Student: The target is a Nudix-family protein from Clostridium: MVDELLDIYDKNGKKTGVIKKRGDRLQEGEFNFAIELWVINSSNEILIQKRAACRKVLPNIWGMTTGYIKSGEDTQSGCIREAKEEIDLEILKEDLNLICNLTHGNTMWDVFAVKKSYDISRAILQKEEVSEIRWVSINEFKEMINNGKAFKYSEIYDILNKIQEILMI

The starting minibinder is: MSKALRKELEEVAEEGLEDGLSEIQVQVAFYSVVFRSDEDLSEELIEDIKKLVKEYKEKRKKKKQ

Folding the sequences together gives this model.
């Protein structure tokens, strides 16, 4: 319960000094912060994870590594922690590329990408969060979105375009 | 649900009709917005989403006619 304390941010992404428990009501102009991580390999594939069947929101749906930023973290350190916790992936701050900022309701998002080879065959998954991970092409992922197997939000295709731009570099 | 969330979900539904999305696709999109917004998944919110999916299904049927 207490281990889910969050820093509260203003509309400009600055910490206000207020700390609230995850689930506490946020006032107008108050934001928590979350991250989304896109992992890309040398074969131009993206790493996707299947949300565990016990999850309240979107059980059994494929998506990216995501999580909320705990009090005392910045978005990069929270991203590194979530990757290690959920899918056993080790990344460094210098590996992260911020590809966009988003705001939905009272939540701000930093969307990161990393180019990294990762042998998923021995990954130790956080079973309460993630039931499976896979490498898929961008085209296969788009098909999964269109078939209702993967999460879908308004920016997803713009993000996929940015991911493809990173692959070309 | 909040005004902002309701507006966002209604926009998702309108785009879904234009794009020919199935009810399953629209439902996944609704819950993706909920996930991104960190809205509390209360019983009331779940019922509101069910109503929006039902409305979408009916609008989709009318478009096919």
């Amino acid at each position: 319960m207490v281990d889910e304390l969050l820093d509260i941010y203003d509309k400009n992404g600055k910490k206000t000094g207020v700390i609230k428990k995850r689930g506490d009501r946020l006032q107008e102009g108050e934001f928590n912060f979350a991250i989304e991580l896109w992992v890309i390999n040398s074969s131009n594939e993206i790493l996707i994870q299947k949300r565990a069947a016990c999850r309240k929101v979107l059980p059994n749906i494929w998506g990216m590594t995501t999580g909320y930023i705990k009090s005392g973290e910045d978005t990069q350190s929270g991203c590194i922690r979530e990757a290690k916790e959920e899918i056993d992936l080790e990344i460094l701050k210098e590996d992260l590329n911020l590809i966009c900022n988003l705001t939905h309701g009272n939540t701000m998002w930093d969307v990161f990408a990393v180019k990294k080879s990762y042998d998923i065959s021995r990954a130790i998954l956080q079973k309460e969060e993630v039931s499976e991970i896979r490498w898929v092409s961008i085209n296969e992922f788009k098909e999964m979105i269109n078939n209702g197997k993967a999460f879908k939000y308004s920016e997803i295709y713009d993000i996929l375009n940015k991911i493809q731009e990173i692959l070309m570099i | 649900m909040s005004k902002a969330l309701r507006k966002e979900l209604e926009e998702v539904a309108e785009e879904g009709l234009e794009d020919g999305l199935s009810e399953i696709q629209v439902q996944v999109a609704f819950y993706s917005v909920v996930f991104r917004s960190d809205e509390d998944l209360s019983e009331e919110l779940i019922e509101d989403i069910k109503k929006l999916v039902k409305e979408y299904k009916e609008k989709r049927k009318k478009k096919k006619q």

Tutor: All structures and binding effects here come from computation, not measurement.

Student: Should I prioritize F35R with L41F when choosing which binders to make?

Tutor: No, predicted binding falls. An aromatic side chain in helix 2 becomes positively charged, and a loop leucine becomes aromatic. Neither the start nor this mutant is placed reliably on the target, so contacts cannot explain the drop.

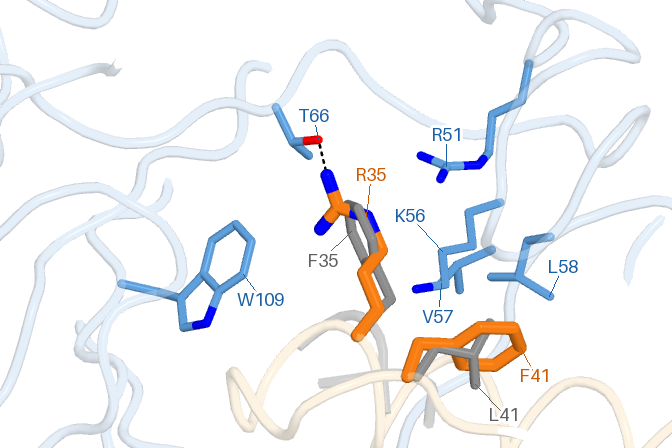
F35R and L41F near target R51, K56, V57 and L58, with old side chains gray, new ones orange and target residues blue. Only one of the repeated predictions is pictured each time, with dashes for its possible hydrogen bonds; only those that persist from model to model count as bonds in the text.

Student: Is Y31Q with S32E an improvement or a regression?

Tutor: A predicted regression from the start. Helix 2 loses a ring and gains a negative charge, with no trustworthy binding geometry to show which matters.

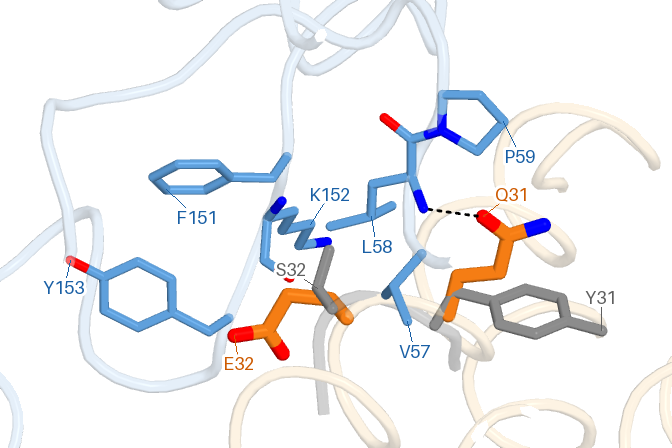
Y31Q and S32E near target V57, L58, F151, K152 and Y153.

Student: Tell me whether Q25T with Y31W leaves binding better or worse.

Tutor: Worse, as modelled. A shorter polar side chain and a larger ring on helix 2 leave the binder's placement unresolved.

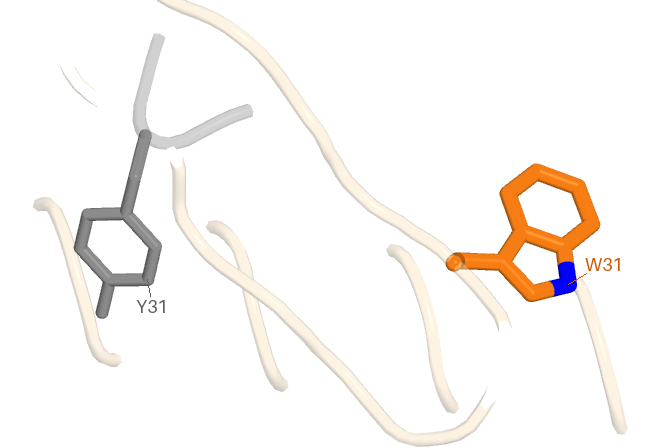
Y31W, with the old binder overlaid on the new pose and no target residue near enough to draw.

Student: Should I prioritize Y31L with V53A?

Tutor: No particular reason; expected binding is about unchanged. Side chains shrink in helices 2 and 3, and the docking remains uncertain.

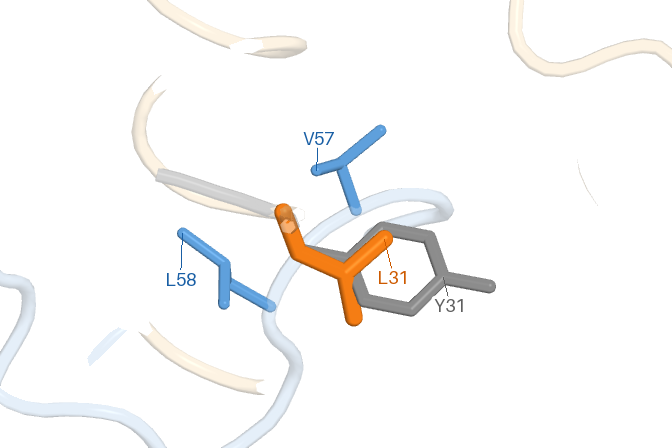
Y31L near target V57 and L58.

Student: Is S32I alone an improvement or a regression?

Tutor: A computed regression. A small hydroxyl-bearing residue in helix 2 becomes branched and hydrophobic, with no dependable contacts to say why that hurts.

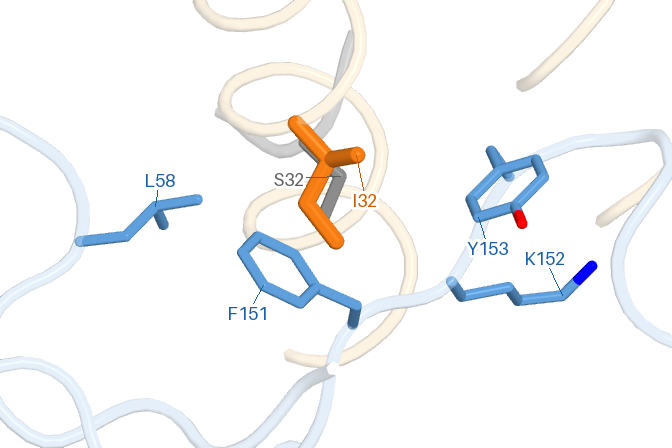
S32I near target L58, F151, K152 and Y153.

Student: Does F35L with R36Q bind better or worse?

Tutor: Worse, by prediction. Helix 2 gives up a ring and a positive charge, and still finds no clear seat on the target.

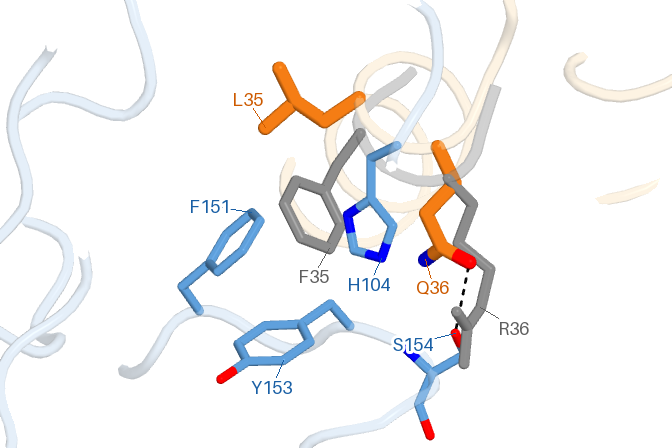
F35L and R36Q near target H104, F151 and Y153, with the old binder overlaid on the new pose.

Student: Would you prioritize Y31F with D38Q?

Tutor: Not especially; predicted binding stays level. Removing a hydroxyl and a negative charge from helix 2 does not settle where the binder sits.

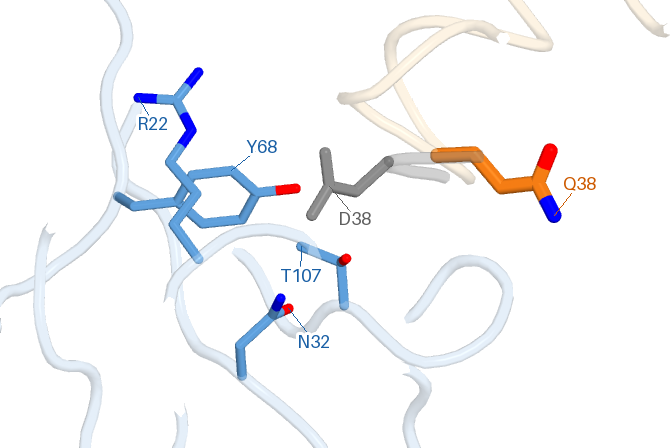
D38Q near target R22, N32, Y68 and T107.

Student: Is V28Q with R36F a step forward or back?

Tutor: Back, in the predictions. One helix 2 position turns polar and another aromatic, but the complex is too uncertain to blame either replacement.

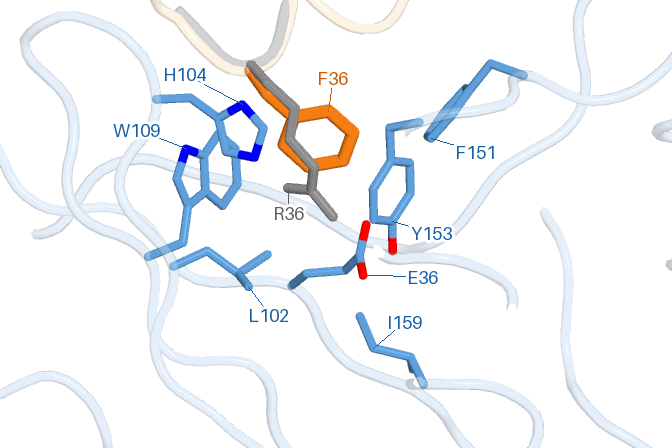
R36F near target E36, H104, W109 and Y153.

Student: Tell me whether E8R with D38Q binds better or worse.

Tutor: Neither; computed binding looks about equal. This mutant does have readable contacts: its Q38 hydrogen-bonds to target N32, while its R8, in helix 1, finds no lasting partner. The start remains the best design so far.

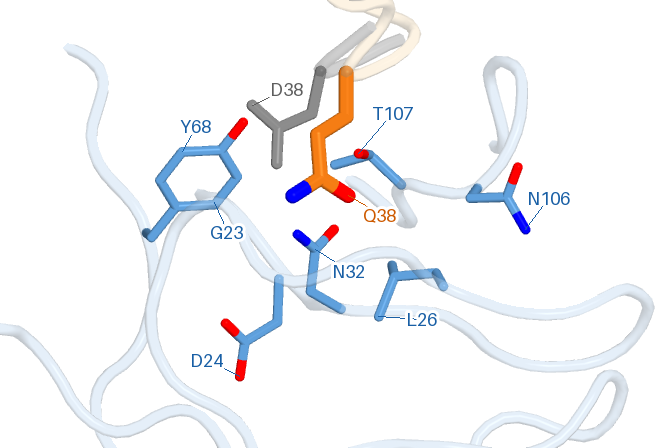
D38Q near target N32, Y68, N106 and T107.

Student: Should I prioritize S32T with F35E?

Tutor: Yes, predicted binding rises sharply, and both replacements carry forward. Where the start has no settled position, helix 2 now docks. Binder T32 rests against target F151, K152 and Y153 and hydrogen-bonds to the K152 backbone. Binder E35 lies against target R51 and V57 and forms salt bridges with R51 and R55.

Threonine offers both a hydroxyl and a methyl group, so it may combine bonding and packing as neither serine nor isoleucine can. Glutamate plausibly suits the two arginines better than phenylalanine does. This mutant alone cannot divide the credit.

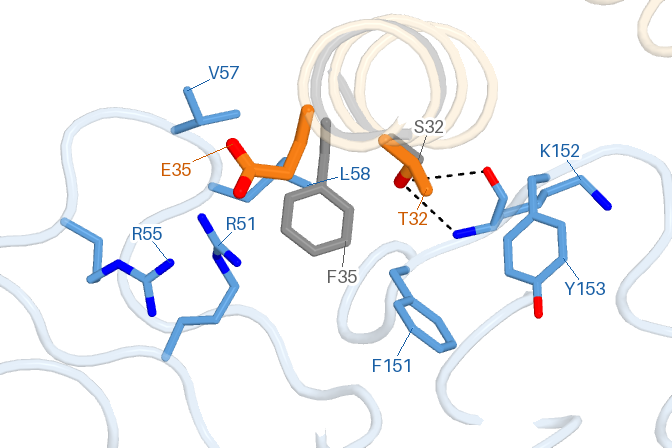
S32T and F35E near target R51, R55, V57, F151, K152 and Y153.

Student: Is E35I an improvement or a regression over the best design so far?

Tutor: A large predicted regression. Isoleucine cannot form the salt bridges to target R51 and R55, and the binder loses its defined placement despite keeping T32. That suggests the charge anchors the interface and hydrophobic bulk is no substitute. E35 stays.

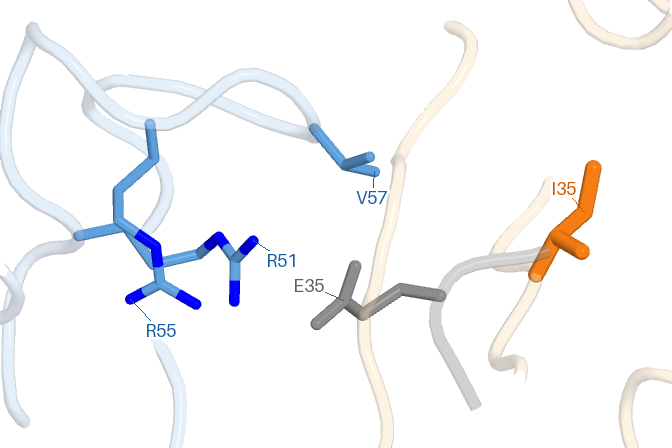
E35I near target R51, R55 and V57, with the mutant overlaid on the earlier design's pose.

Student: Does Q25V leave binding better or worse?

Tutor: Far better, as modelled, so V25 is kept. The binder's glutamine, in helix 2, touches target N146 and hydrogen-bonds to its backbone. Valine gives up that bond but nestles against N146, N147 and K152. Broader packing by a compact, less flexible side chain probably outweighs the lost bond, even among polar neighbours.

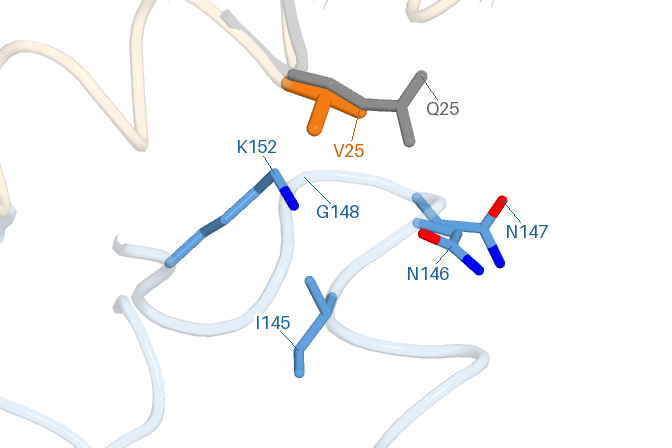
Q25V near target N146, N147 and K152.

Student: Does E39G with L45E deserve priority?

Tutor: Yes, expected binding rises, making this the best design so far. In the binder's loop, E39 has no stable contact, whereas the G39 backbone hydrogen-bonds to target Y68. Position 45, in helix 3, has no steady partner before or after.

Contacts also shift elsewhere. Binder V28 now meets target L58, and binder S37 meets target H104 while its backbone bonds to T107. Binder E8 lets go of target H104 and G105, and binder E15 loses its bond to target S154. Glycine's backbone freedom may let the loop settle closer, but neither replacement is tested alone.

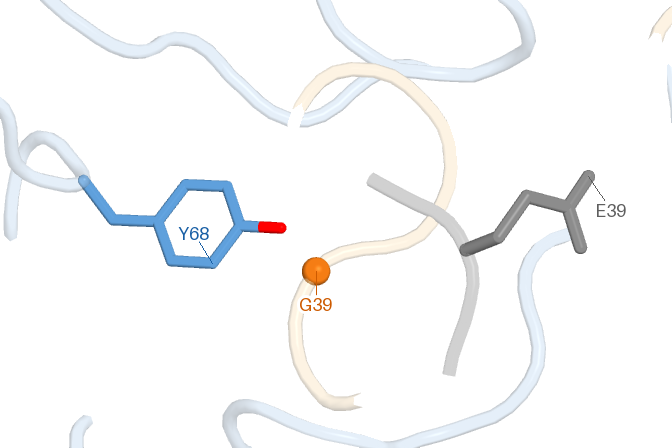
E39G near target Y68, with the old binder overlaid on the new pose.

Student: Is V25Q with E43D an improvement or a regression?

Tutor: A predicted regression. Binder Q25 regains the bond to the target's N146 backbone but loses the packing against N147 and K152. In helix 3, binder D43 keeps the salt bridge that E43 makes with target K56. Given the result for Q25V alone, losing valine is the likely cause.

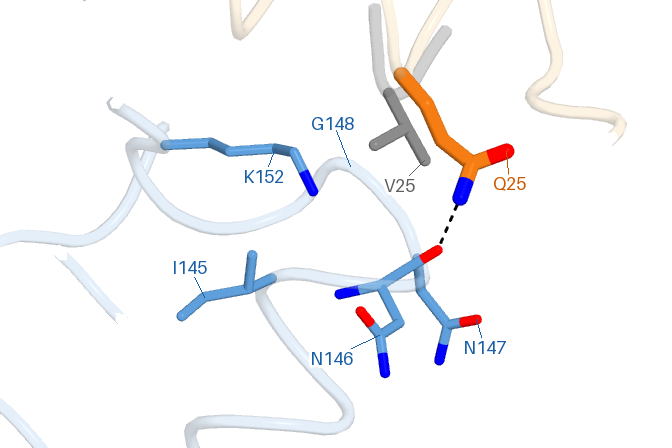
V25Q near target N146, N147 and K152.

Student: Tell me whether A29S with L41P binds better or worse.

Tutor: Neither; modelled binding is about equal, and neither replacement is kept. In helix 2, serine touches target K152 as alanine does and adds a hydrogen bond to its backbone. In the loop, proline takes over leucine's contact with target V57. The new bond may only repay the cost of taking a hydroxyl out of water, or the two changes may offset each other.

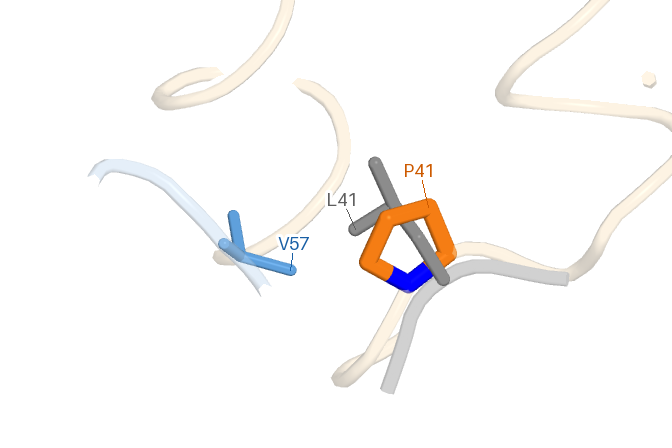
L41P near target V57.

Student: Should I prioritize I24Q with D38Q?

Tutor: No particular reason; predicted binding holds level. On helix 2, I24 grazes target N147 and G148, while Q24 leans on G148 and bonds to its backbone. Binder D38 skims target Y68, and Q38 skims both Y68 and T107. Binder S37 also gains a backbone-to-backbone bond with target N106. These extra bonds bring no evident benefit, perhaps because water competes for them.

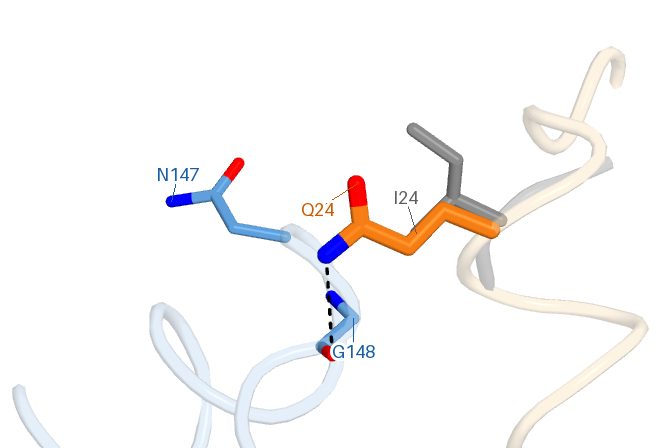
I24Q near target N147 and G148.

Student: Is D19Q with E43D an advance or a setback?

Tutor: Neither; it is computed to perform on par. Position 19, in helix 1, makes no lasting target contact with either side chain. The shorter acid at binder position 43 still reaches target K56.

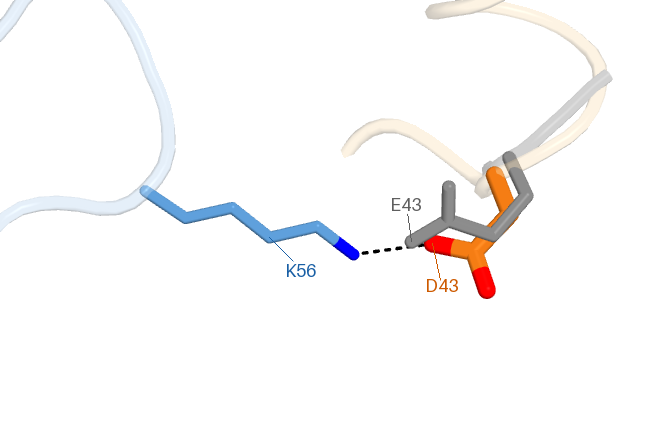
E43D near target K56.

Student: Does A4Q with I24Q leave binding better or worse?

Tutor: About equal, by prediction. Position 4, in helix 1, stays without a steady partner. Binder Q24 only brushes target G148 this time, a contact as light as isoleucine's, so its earlier hydrogen bond looks unreliable.

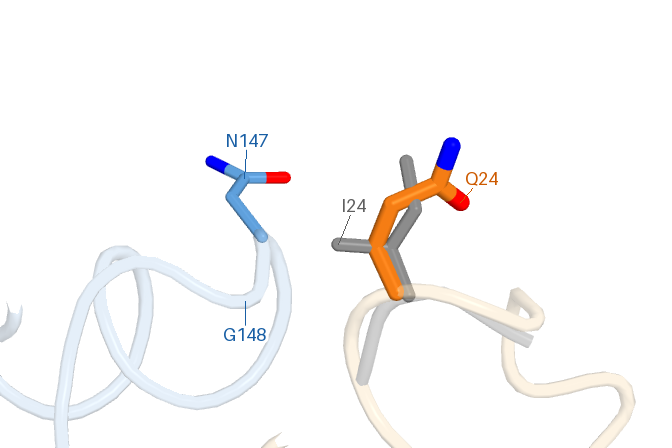
I24Q beside target N147 and G148.

Student: Would you prioritize A4Q with E43D?

Tutor: Not particularly; expected binding is about unchanged, and the best design so far stands. Neither alanine nor glutamine at binder position 4 engages the target steadily, and D43 again preserves the salt bridge to target K56.

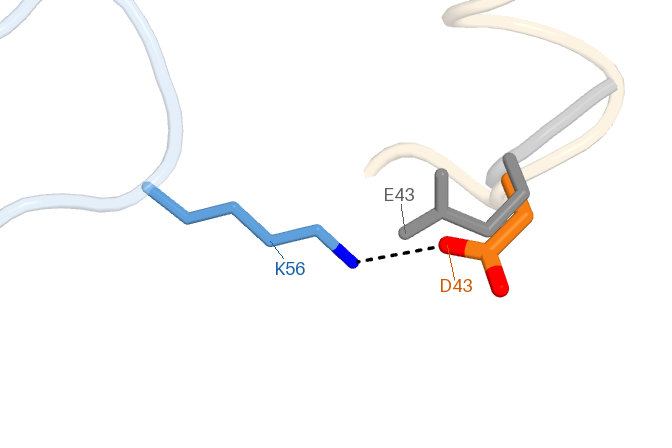
E43D beside target K56.

Student: Which design comes out best overall?

Tutor: The one carrying Q25V, S32T, F35E, E39G and L45E, with a confidently modelled interface and far better predicted binding than the start: MSKALRKELEEVAEEGLEDGLSEIVVQVAFYTVVERSDGDLSEEEIEDIKKLVKEYKEKRKKKKQ

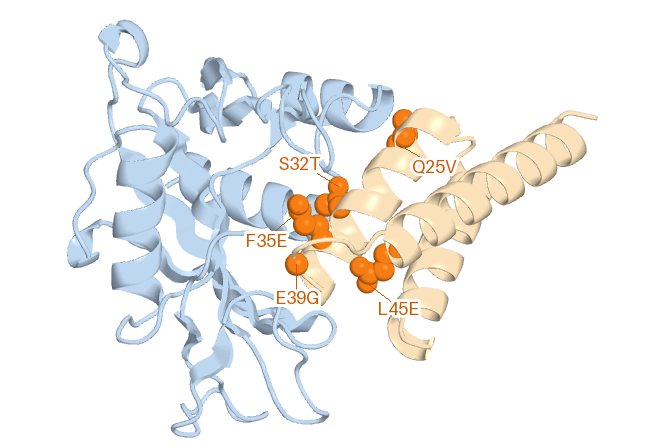
The whole final complex, with the target pale blue, the binder pale orange and side chains that differ from the start as orange spheres.

Student: What does this target want from a binder?

Tutor: The predictions favor an interface built on helix 2, with an acid at 35 facing target R51 and a compact hydrophobic residue at 25 against target N146, N147 and K152. Single replacements support both. They also favor threonine at 32, bonding to the target's K152 backbone, and glycine at 39 beside target Y68, though each arrives with a companion replacement.

Around these, binder V28, Y31 and L41 cover the target's hydrophobic V57 and L58 patch, while binder A29 and V33 meet target K152 and Y153, respectively. Binder R36 pairs with target E36 and lies against W109 and Y153, and binder S37 contacts target H104 and T107. Binder acids at 40 and 43 pair with target R22 and K56, and either acid seems to serve at 43.

The predictions argue against isoleucine at 32 or 35 and glutamine at 25. Replacing binder R36 also merits caution, although that evidence comes only from double mutants with uncertain placement. They show little reward for simply adding hydrogen bonds at 24, 29 or 38.